# Reading the interface between a minibinder and a HEPN domain protein

The target is a HEPN domain-containing protein from Paenibacillus, possibly just one domain of it. The site of interest is mostly helical and includes part of a loop.

Target sequence: MSKIANIITAEERTMIRDYILLPHLQSMVQKSLDDIEYSTNILKRLYLMAGQRILDQIIKDSRNLKRELKQRDIRILEIKYEDFVINHHYHCRGYQDVFGITRDAMKSEISLKLSQYISELARYLKGQL

Starting minibinder, 63 residues: MTEKEREEYEKKARKKIKEAKKKGDTRKALEIVLAYAAEEAKNSGNLLYYGLAKLFKKLAEEQ

All structures and binding changes here are computed predictions, not laboratory observations. Each mutant is made from the reference, the best design so far, and compared with it. Residues belong to the binder unless marked as the target's.

## The binder's helices and loop

Problem: The starting design has no reliable placement on the target, so its contacts are unknown. Does binding go down after I17M+E40R+N46Y?

Solution: Yes, it is predicted to go down. This mutant of helix 1, helix 2 and the loop cannot be placed reliably either, so contacts offer no explanation.

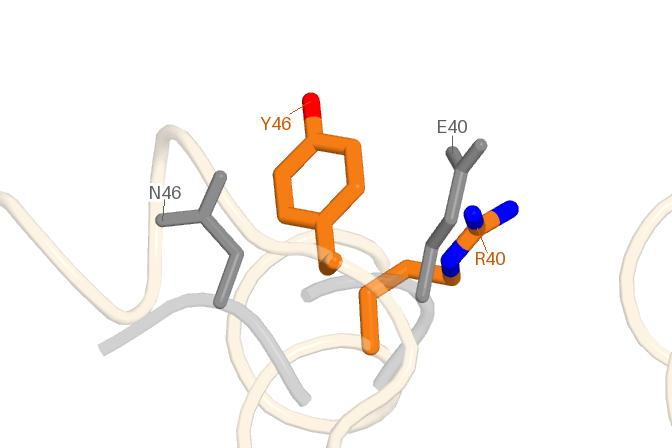
N46Y and E40R, with old side chains gray and new ones orange; target residues, blue in other close-ups, are too distant to be drawn. In every panel, a dashed line is a polar contact in that particular model; a bond that most other predictions lack is treated as absent in the text.

Problem: Determine whether binding rises after E40N+N46Y, again with no known contacts to go on.

Solution: No, predicted binding falls, and the placement stays uncertain. Both mutants so far share N46Y, but neither isolates it.

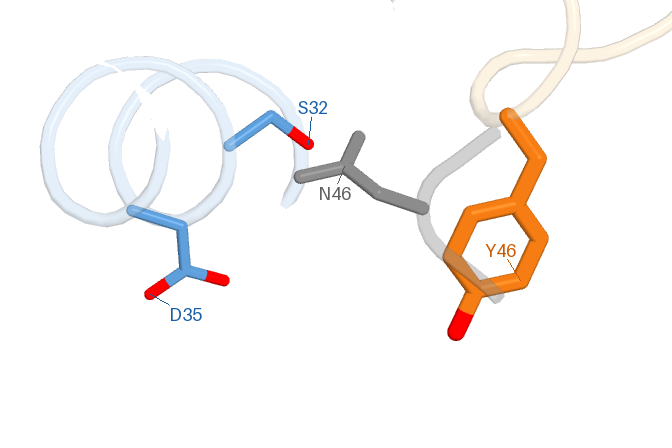
N46Y with target S32 and D35.

Problem: What happens to binding with L55F+F56W+E62D, which enlarges two hydrophobic side chains and shortens an acidic one on helix 3?

Solution: It is predicted to go down. There is still no dependable model of the complex to suggest why.

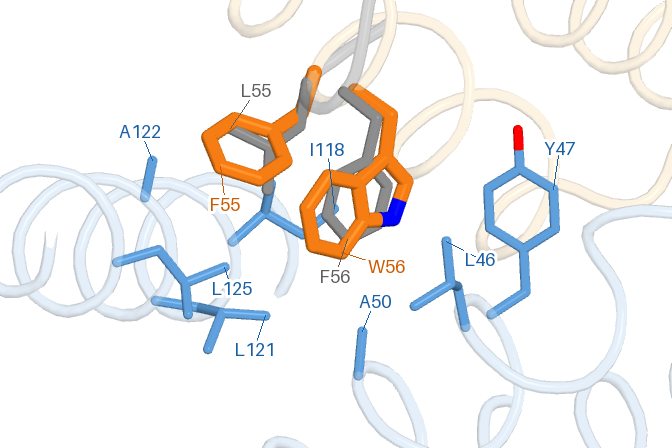
L55F and F56W with target L46, Y47, A50, I118, L121, A122 and L125.

Problem: R14 on helix 1 and L34 and A37 on helix 2 have no established partners. Is it true that R14Y+L34F+A37D binds more poorly than the reference?

Solution: No, it is predicted to bind far more strongly, and it becomes the reference. The complex is now well defined: F34 nestles against target L43, L46 and Y47, while D37 hydrogen-bonds to target N41 and Y47 and rests against that tyrosine. Y14 makes no lasting target contact. An aromatic ring beside directional hydrogen bonds plausibly anchors helix 2, though no single mutation can take the credit.

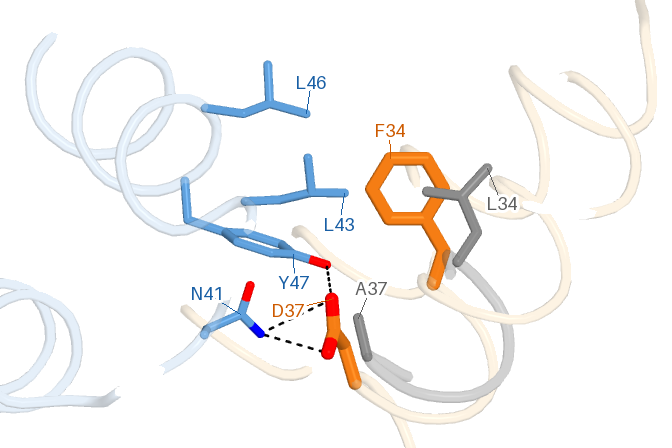
A37D and L34F with target N41, L43, L46 and Y47.

## Around target Y47 and the target's last helix

Problem: On helix 3, L52 contacts target Y47 and A50, and L55 contacts target I118, L121 and A122. If we introduce L52F+L55M, does binding go down?

Solution: Yes, predicted binding drops sharply. Both positions keep their partners, with F52 also reaching target G51 and I54, and M55 target L125. However, N46 loses its hydrogen bond to the backbone of target S32, and A53 leaves target Y47. The added bulk may shift the helix, so touching more residues need not mean fitting better.

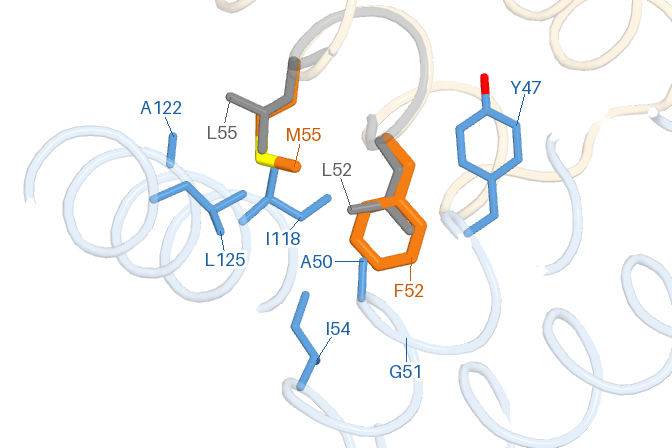
L52F and L55M with target Y47, A50, G51, I54, I118, A122 and L125.

Problem: Also on helix 3, L48 lies against target S32 and L33, A53 against target Y47, and F56 against target L46, Y47 and A50. Determine whether binding rises after L48E+A53F+F56I.

Solution: No, computed binding falls steeply, and the binder loses its defined position. A charge beside a leucine, crowding at position 53 and the loss of a ring at 56 could each contribute.

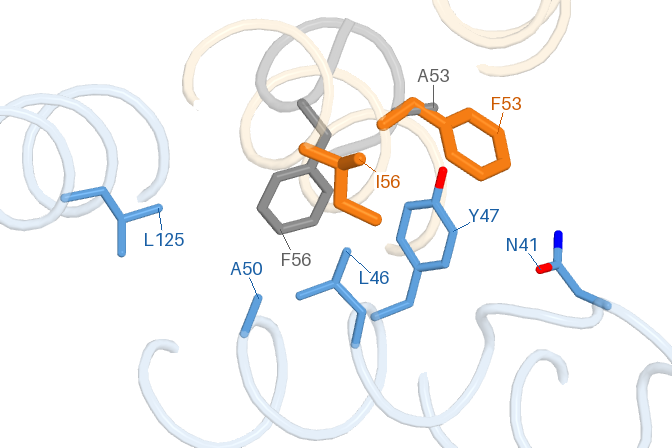
F56I and A53F with target N41, L46, Y47, A50 and L125.

Problem: F34 contacts target L43, L46 and Y47, D37 hydrogen-bonds to target N41 and Y47, and K58 on helix 3 has no consistent partner. What happens to binding with F34I+D37L+K58S?

Solution: It is expected to go down a long way, and no trustworthy placement remains. Leucine cannot make aspartate's side-chain hydrogen bonds and isoleucine lacks the broad ring, so the helix 2 anchor probably fails.

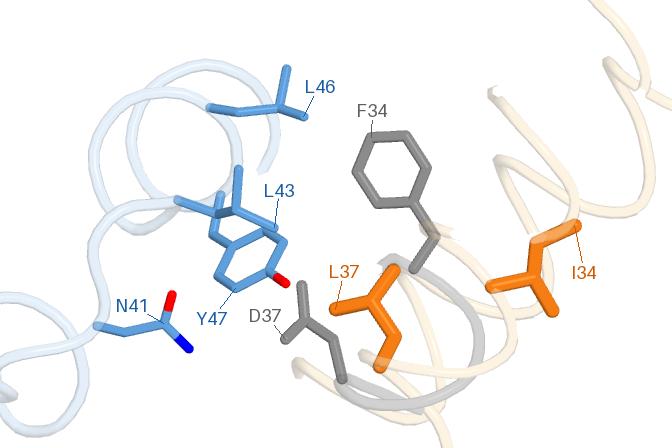
D37L and F34I with target N41, L43, L46 and Y47.

Problem: Near the end of helix 3, L59 rests on target K126, which E62 only grazes. A colleague thinks L59R+E62D binds more poorly than the reference. Is that so?

Solution: No, predicted binding is comparable, and the reference stays. R59 brushes target L125, K126 and L129, while D62 has no steady partner. This end of the helix seems tolerant, perhaps because it lies at the rim of the interface.

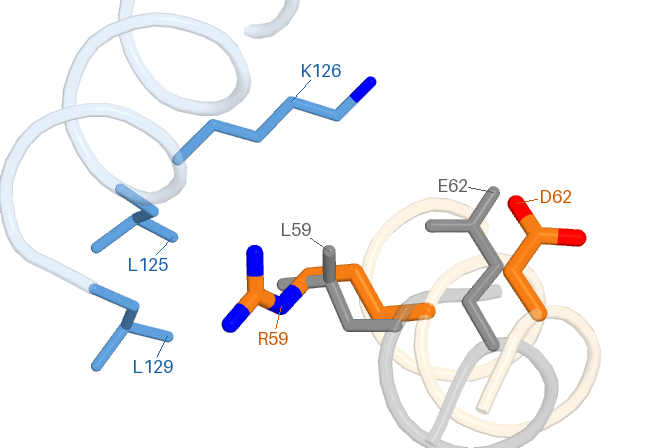
L59R and E62D with target L125, K126 and L129.

Problem: F34 contacts target L43, L46 and Y47; L47 on helix 3 skims target M28, S111 and L114; and L55 meets target I118, L121 and A122. If we introduce F34M+L47F+L55Y, does binding go down?

Solution: Yes, it drops heavily in the prediction, leaving no credible arrangement. Removing the ring at 34 or forcing a larger, more polar tyrosine into the hydrophobic patch at 55 may be responsible, though L47F cannot be excluded.

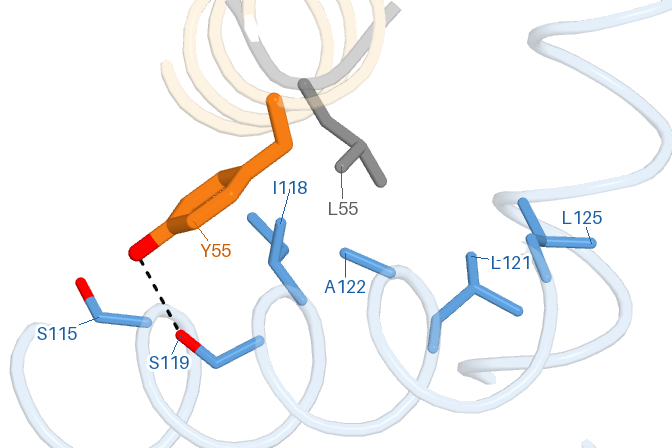
L55Y with target S115, I118, S119, L121, A122 and L125.

Problem: V33 on helix 2 touches target L43, L52 touches target Y47 and A50, and L59 touches target K126. Determine whether binding rises after V33W+L52F+L59V.

Solution: No, predicted binding falls greatly, and the new contacts cannot be resolved. Both mutants containing L52F fare badly, which suggests limited room there, although tryptophan at 33 could also crowd the interface.

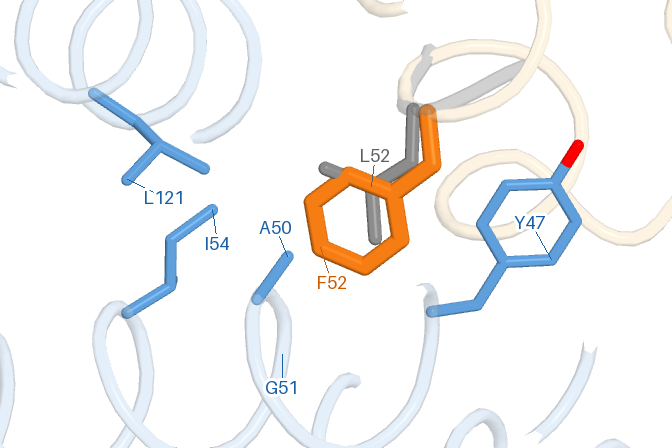
L52F with target Y47, A50, G51, I54 and L121.

## The start of helix 3 and its surroundings

Problem: Loop residue N46 sits against target S32 and hydrogen-bonds to its backbone and side chain. Y49 on helix 3 contacts target I36 and Y47 and hydrogen-bonds to target N41. What happens to binding with N46D+Y49L?

Solution: It is predicted to go up, and this mutant becomes the reference. D46 keeps the side-chain hydrogen bond to target S32, though it lies near the like charge of target D35. L49 retains target I36 and Y47 but gives up the hydrogen bond. Elsewhere, L48 gains target V29 and F56 gains target L125. Closer seating of helix 3 may outweigh the polar losses, but the two mutations' effects cannot be separated.

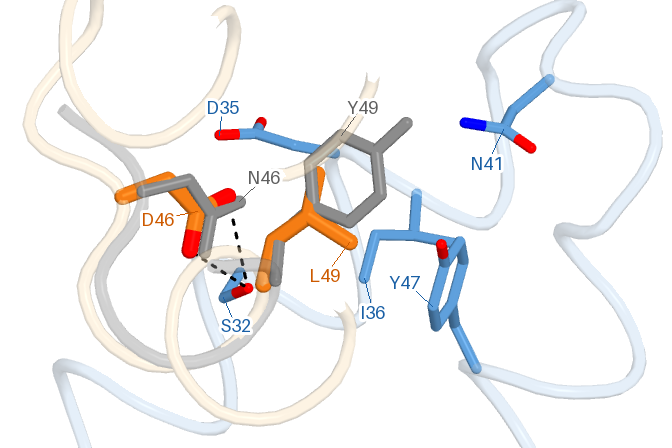
Y49L and N46D with target S32, D35, I36, N41 and Y47.

Problem: V33 contacts target L43, F34 contacts target L43, L46 and Y47, and L47 now rests on target M28. Is it true that V33P+F34S+L47V binds more poorly than the reference?

Solution: Yes, modelled binding is weaker. P33 meets target I42 and L43, and V47 shifts to target L114, but S34 only grazes target L43 and Y47. D37 also loses its hydrogen bond to target N41. Losing the ring and placing proline in a helix probably loosen the anchor.

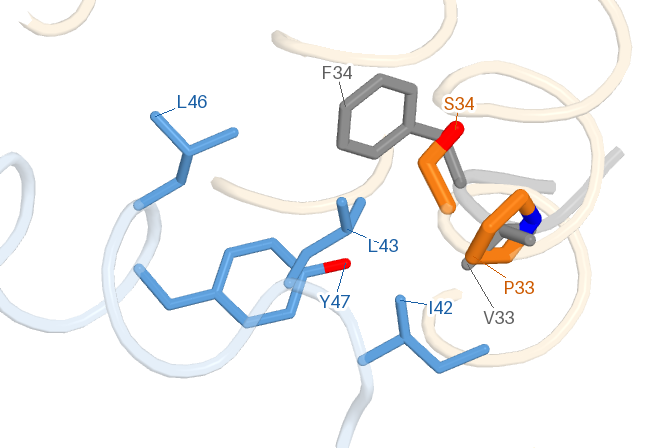
F34S and V33P with target I42, L43, L46 and Y47.

Problem: L47 touches target M28, and L59 touches target L125 and K126. If we introduce L47E+L59M, does binding go down?

Solution: No, it is predicted to hold steady, and the mutations are not kept. E47 still meets target M28 and adds a hydrogen bond to target S111, while M59 retains only target L125. The new bond may merely repay the cost of taking a carboxylate partly out of water.

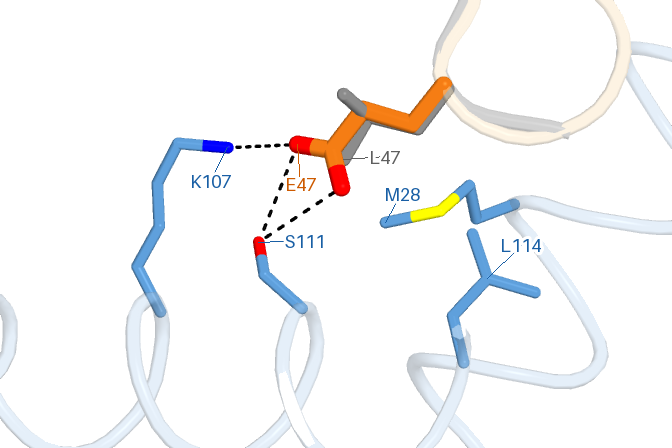
L47E with target M28, K107, S111 and L114.

Problem: On helix 3, G51 hardly reaches target I118, and K58 has no regular partner. Determine whether binding rises after G51F+K58E.

Solution: No, computed binding stays flat, and the reference stands. F51 lies against target L114 and I118, L47 gains target S111 and L114, and L52 gains target I118, while E58 remains unengaged. There appears to be room for a ring, but the contacts do not explain why it brings no net gain.

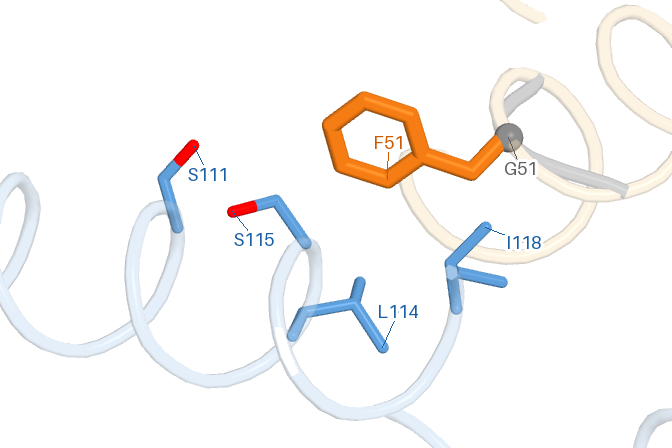
G51F with target S111, L114, S115 and I118.

Problem: D46 hydrogen-bonds to target S32 near the acidic target D35, and A53 sits against target Y47. What happens to binding with D46N+A53G?

Solution: It is expected to go down. N46 contacts and hydrogen-bonds to target S32 without the charge repulsion, but G53 scarcely reaches target Y47, and L48 loses target V29. Glycine removes a methyl group and tends to destabilize helices, which may outweigh any electrostatic relief.

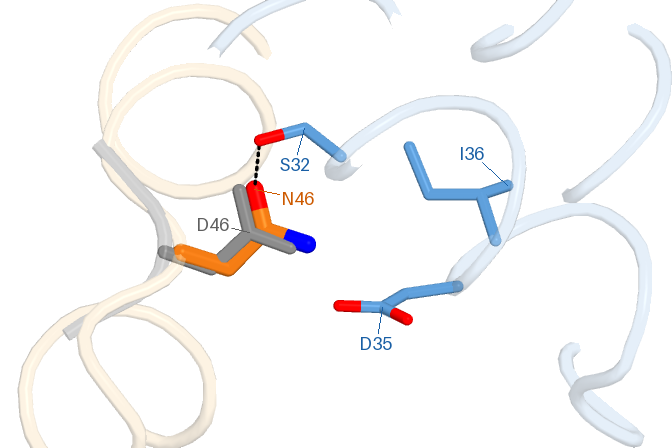
D46N with target S32, D35 and I36.

Problem: L47 contacts target M28, G51 skims target I118, and L59 meets target L125 and K126. Does L47E+G51F+L59M bind more poorly than the reference, as a colleague suspects?

Solution: No, predicted binding is comparable, so the reference is unchanged. E47 hydrogen-bonds to target S111 but leaves target M28. F51 covers target L114 and I118, L52 gains target I118, and M59 keeps target L125. These positions again appear permissive.

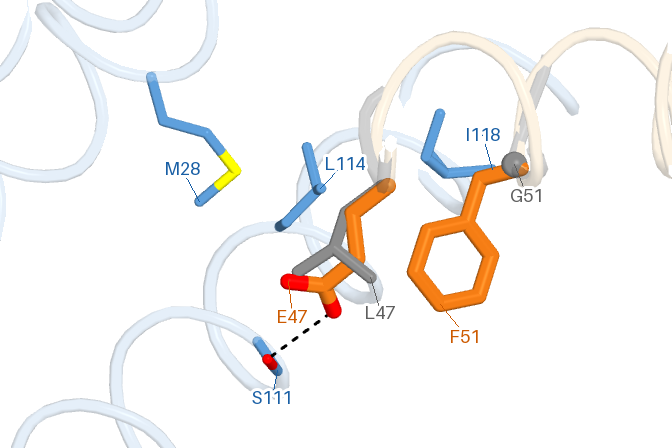
L47E and G51F with target M28, S111, L114 and I118.

## Polar contacts and their hydrophobic neighbors

Problem: D37 hydrogen-bonds to target N41 and Y47, and D46 to target S32. If we introduce D37G+D46Y, does binding go down?

Solution: Yes, predicted binding plunges, and the binder has no settled position. Glycine cannot supply the anchoring side-chain hydrogen bonds. Tyrosine at 46 may also fit poorly, since every mutant carrying it does worse, though always alongside other mutations.

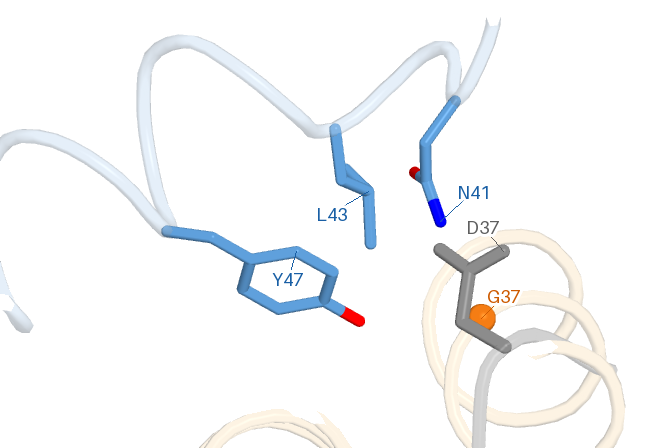
D37G with target N41, L43 and Y47.

Problem: L48 contacts target V29, S32 and L33; A53 contacts target Y47; and L59 contacts target L125 and K126. Determine whether binding rises after L48R+A53S+L59M.

Solution: No, modelled binding falls drastically, with no reliable complex. L59M is tolerated in other mutants, so suspicion falls on the polar replacements at 48 and 53. Either charge at 48 accompanies a large loss, but position 53 changes both times too.

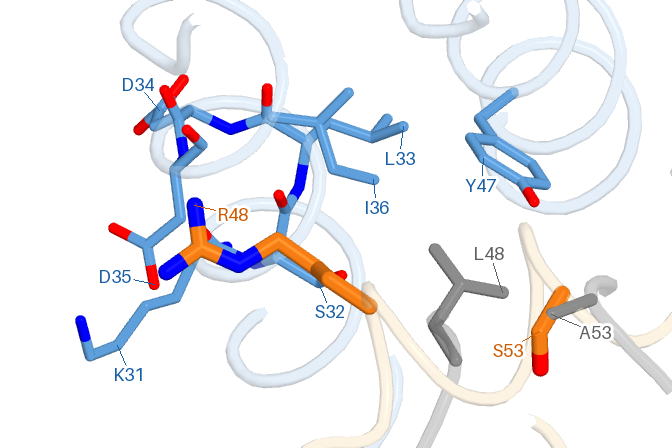
L48R and A53S with target K31, S32, L33, D34, D35, I36 and Y47.

Problem: L30 on helix 2 brushes target L43, L47 rests on target M28, and E62 now forms a salt bridge with target K126. What happens to binding with L30V+L47W+E62Y?

Solution: It is predicted to go down. V30 and Y62 make no lasting target contact, and W47 only grazes target L114. The lost salt bridge and a poorly fitting tryptophan may both contribute, although E62D is tolerated in the earlier reference, which lacks that bridge.

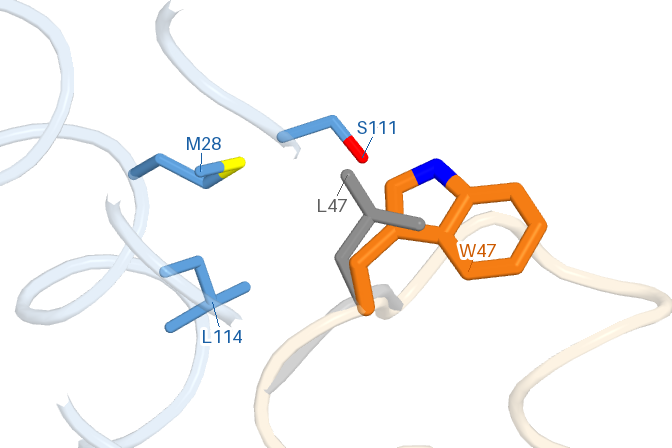
L47W with target M28, S111 and L114.

## The whole interface

The best design is R14Y+L34F+A37D+N46D+Y49L. It has a confidently modelled interface and is predicted to bind far better than the start.

Final sequence: MTEKEREEYEKKAYKKIKEAKKKGDTRKALEIVFAYDAEEAKNSGDLLLYGLAKLFKKLAEEQ

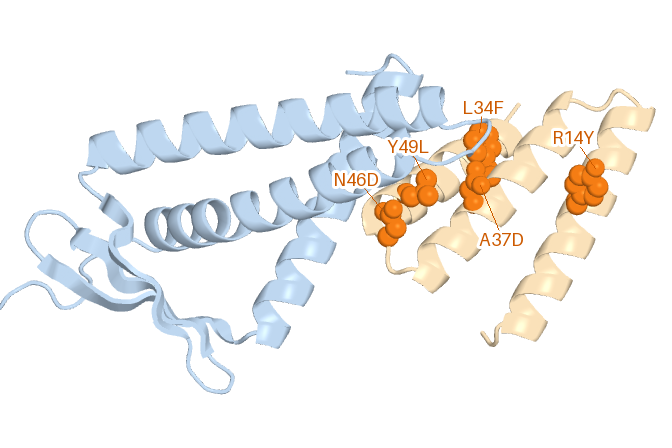
The final complex, with the target pale blue, the binder pale orange and side chains that differ from the start as orange spheres.

The predictions favor a binder that surrounds target Y47. On helix 2, this means an aromatic F34 against target L43, L46 and Y47, a compact V33 beside it, and D37 accepting hydrogen bonds from target N41 and Y47. In the loop, a short polar side chain at 46 reaches target S32.

Along helix 3, they favor a hydrophobic face of well-matched sizes. Leucines suit position 48 by target V29 and L33, 49 by target I36 and Y47, 52 by target Y47 and A50, and 55 by target I118, L121 and A122. Small A53 fits against target Y47, and F56 spans target L46 and L125 as well as Y47 and A50. Positions 47, 51, 58 and 59 accept some changes without predicted gain, while E62 offers a salt bridge to target K126.

The changes to avoid, all inferred from combined mutations, are removing the ring at 34 or the hydrogen bonds at 37, placing tyrosine at 46 or a charge at 48, putting aromatic bulk at 52 or 55, and replacing the alanine at 53.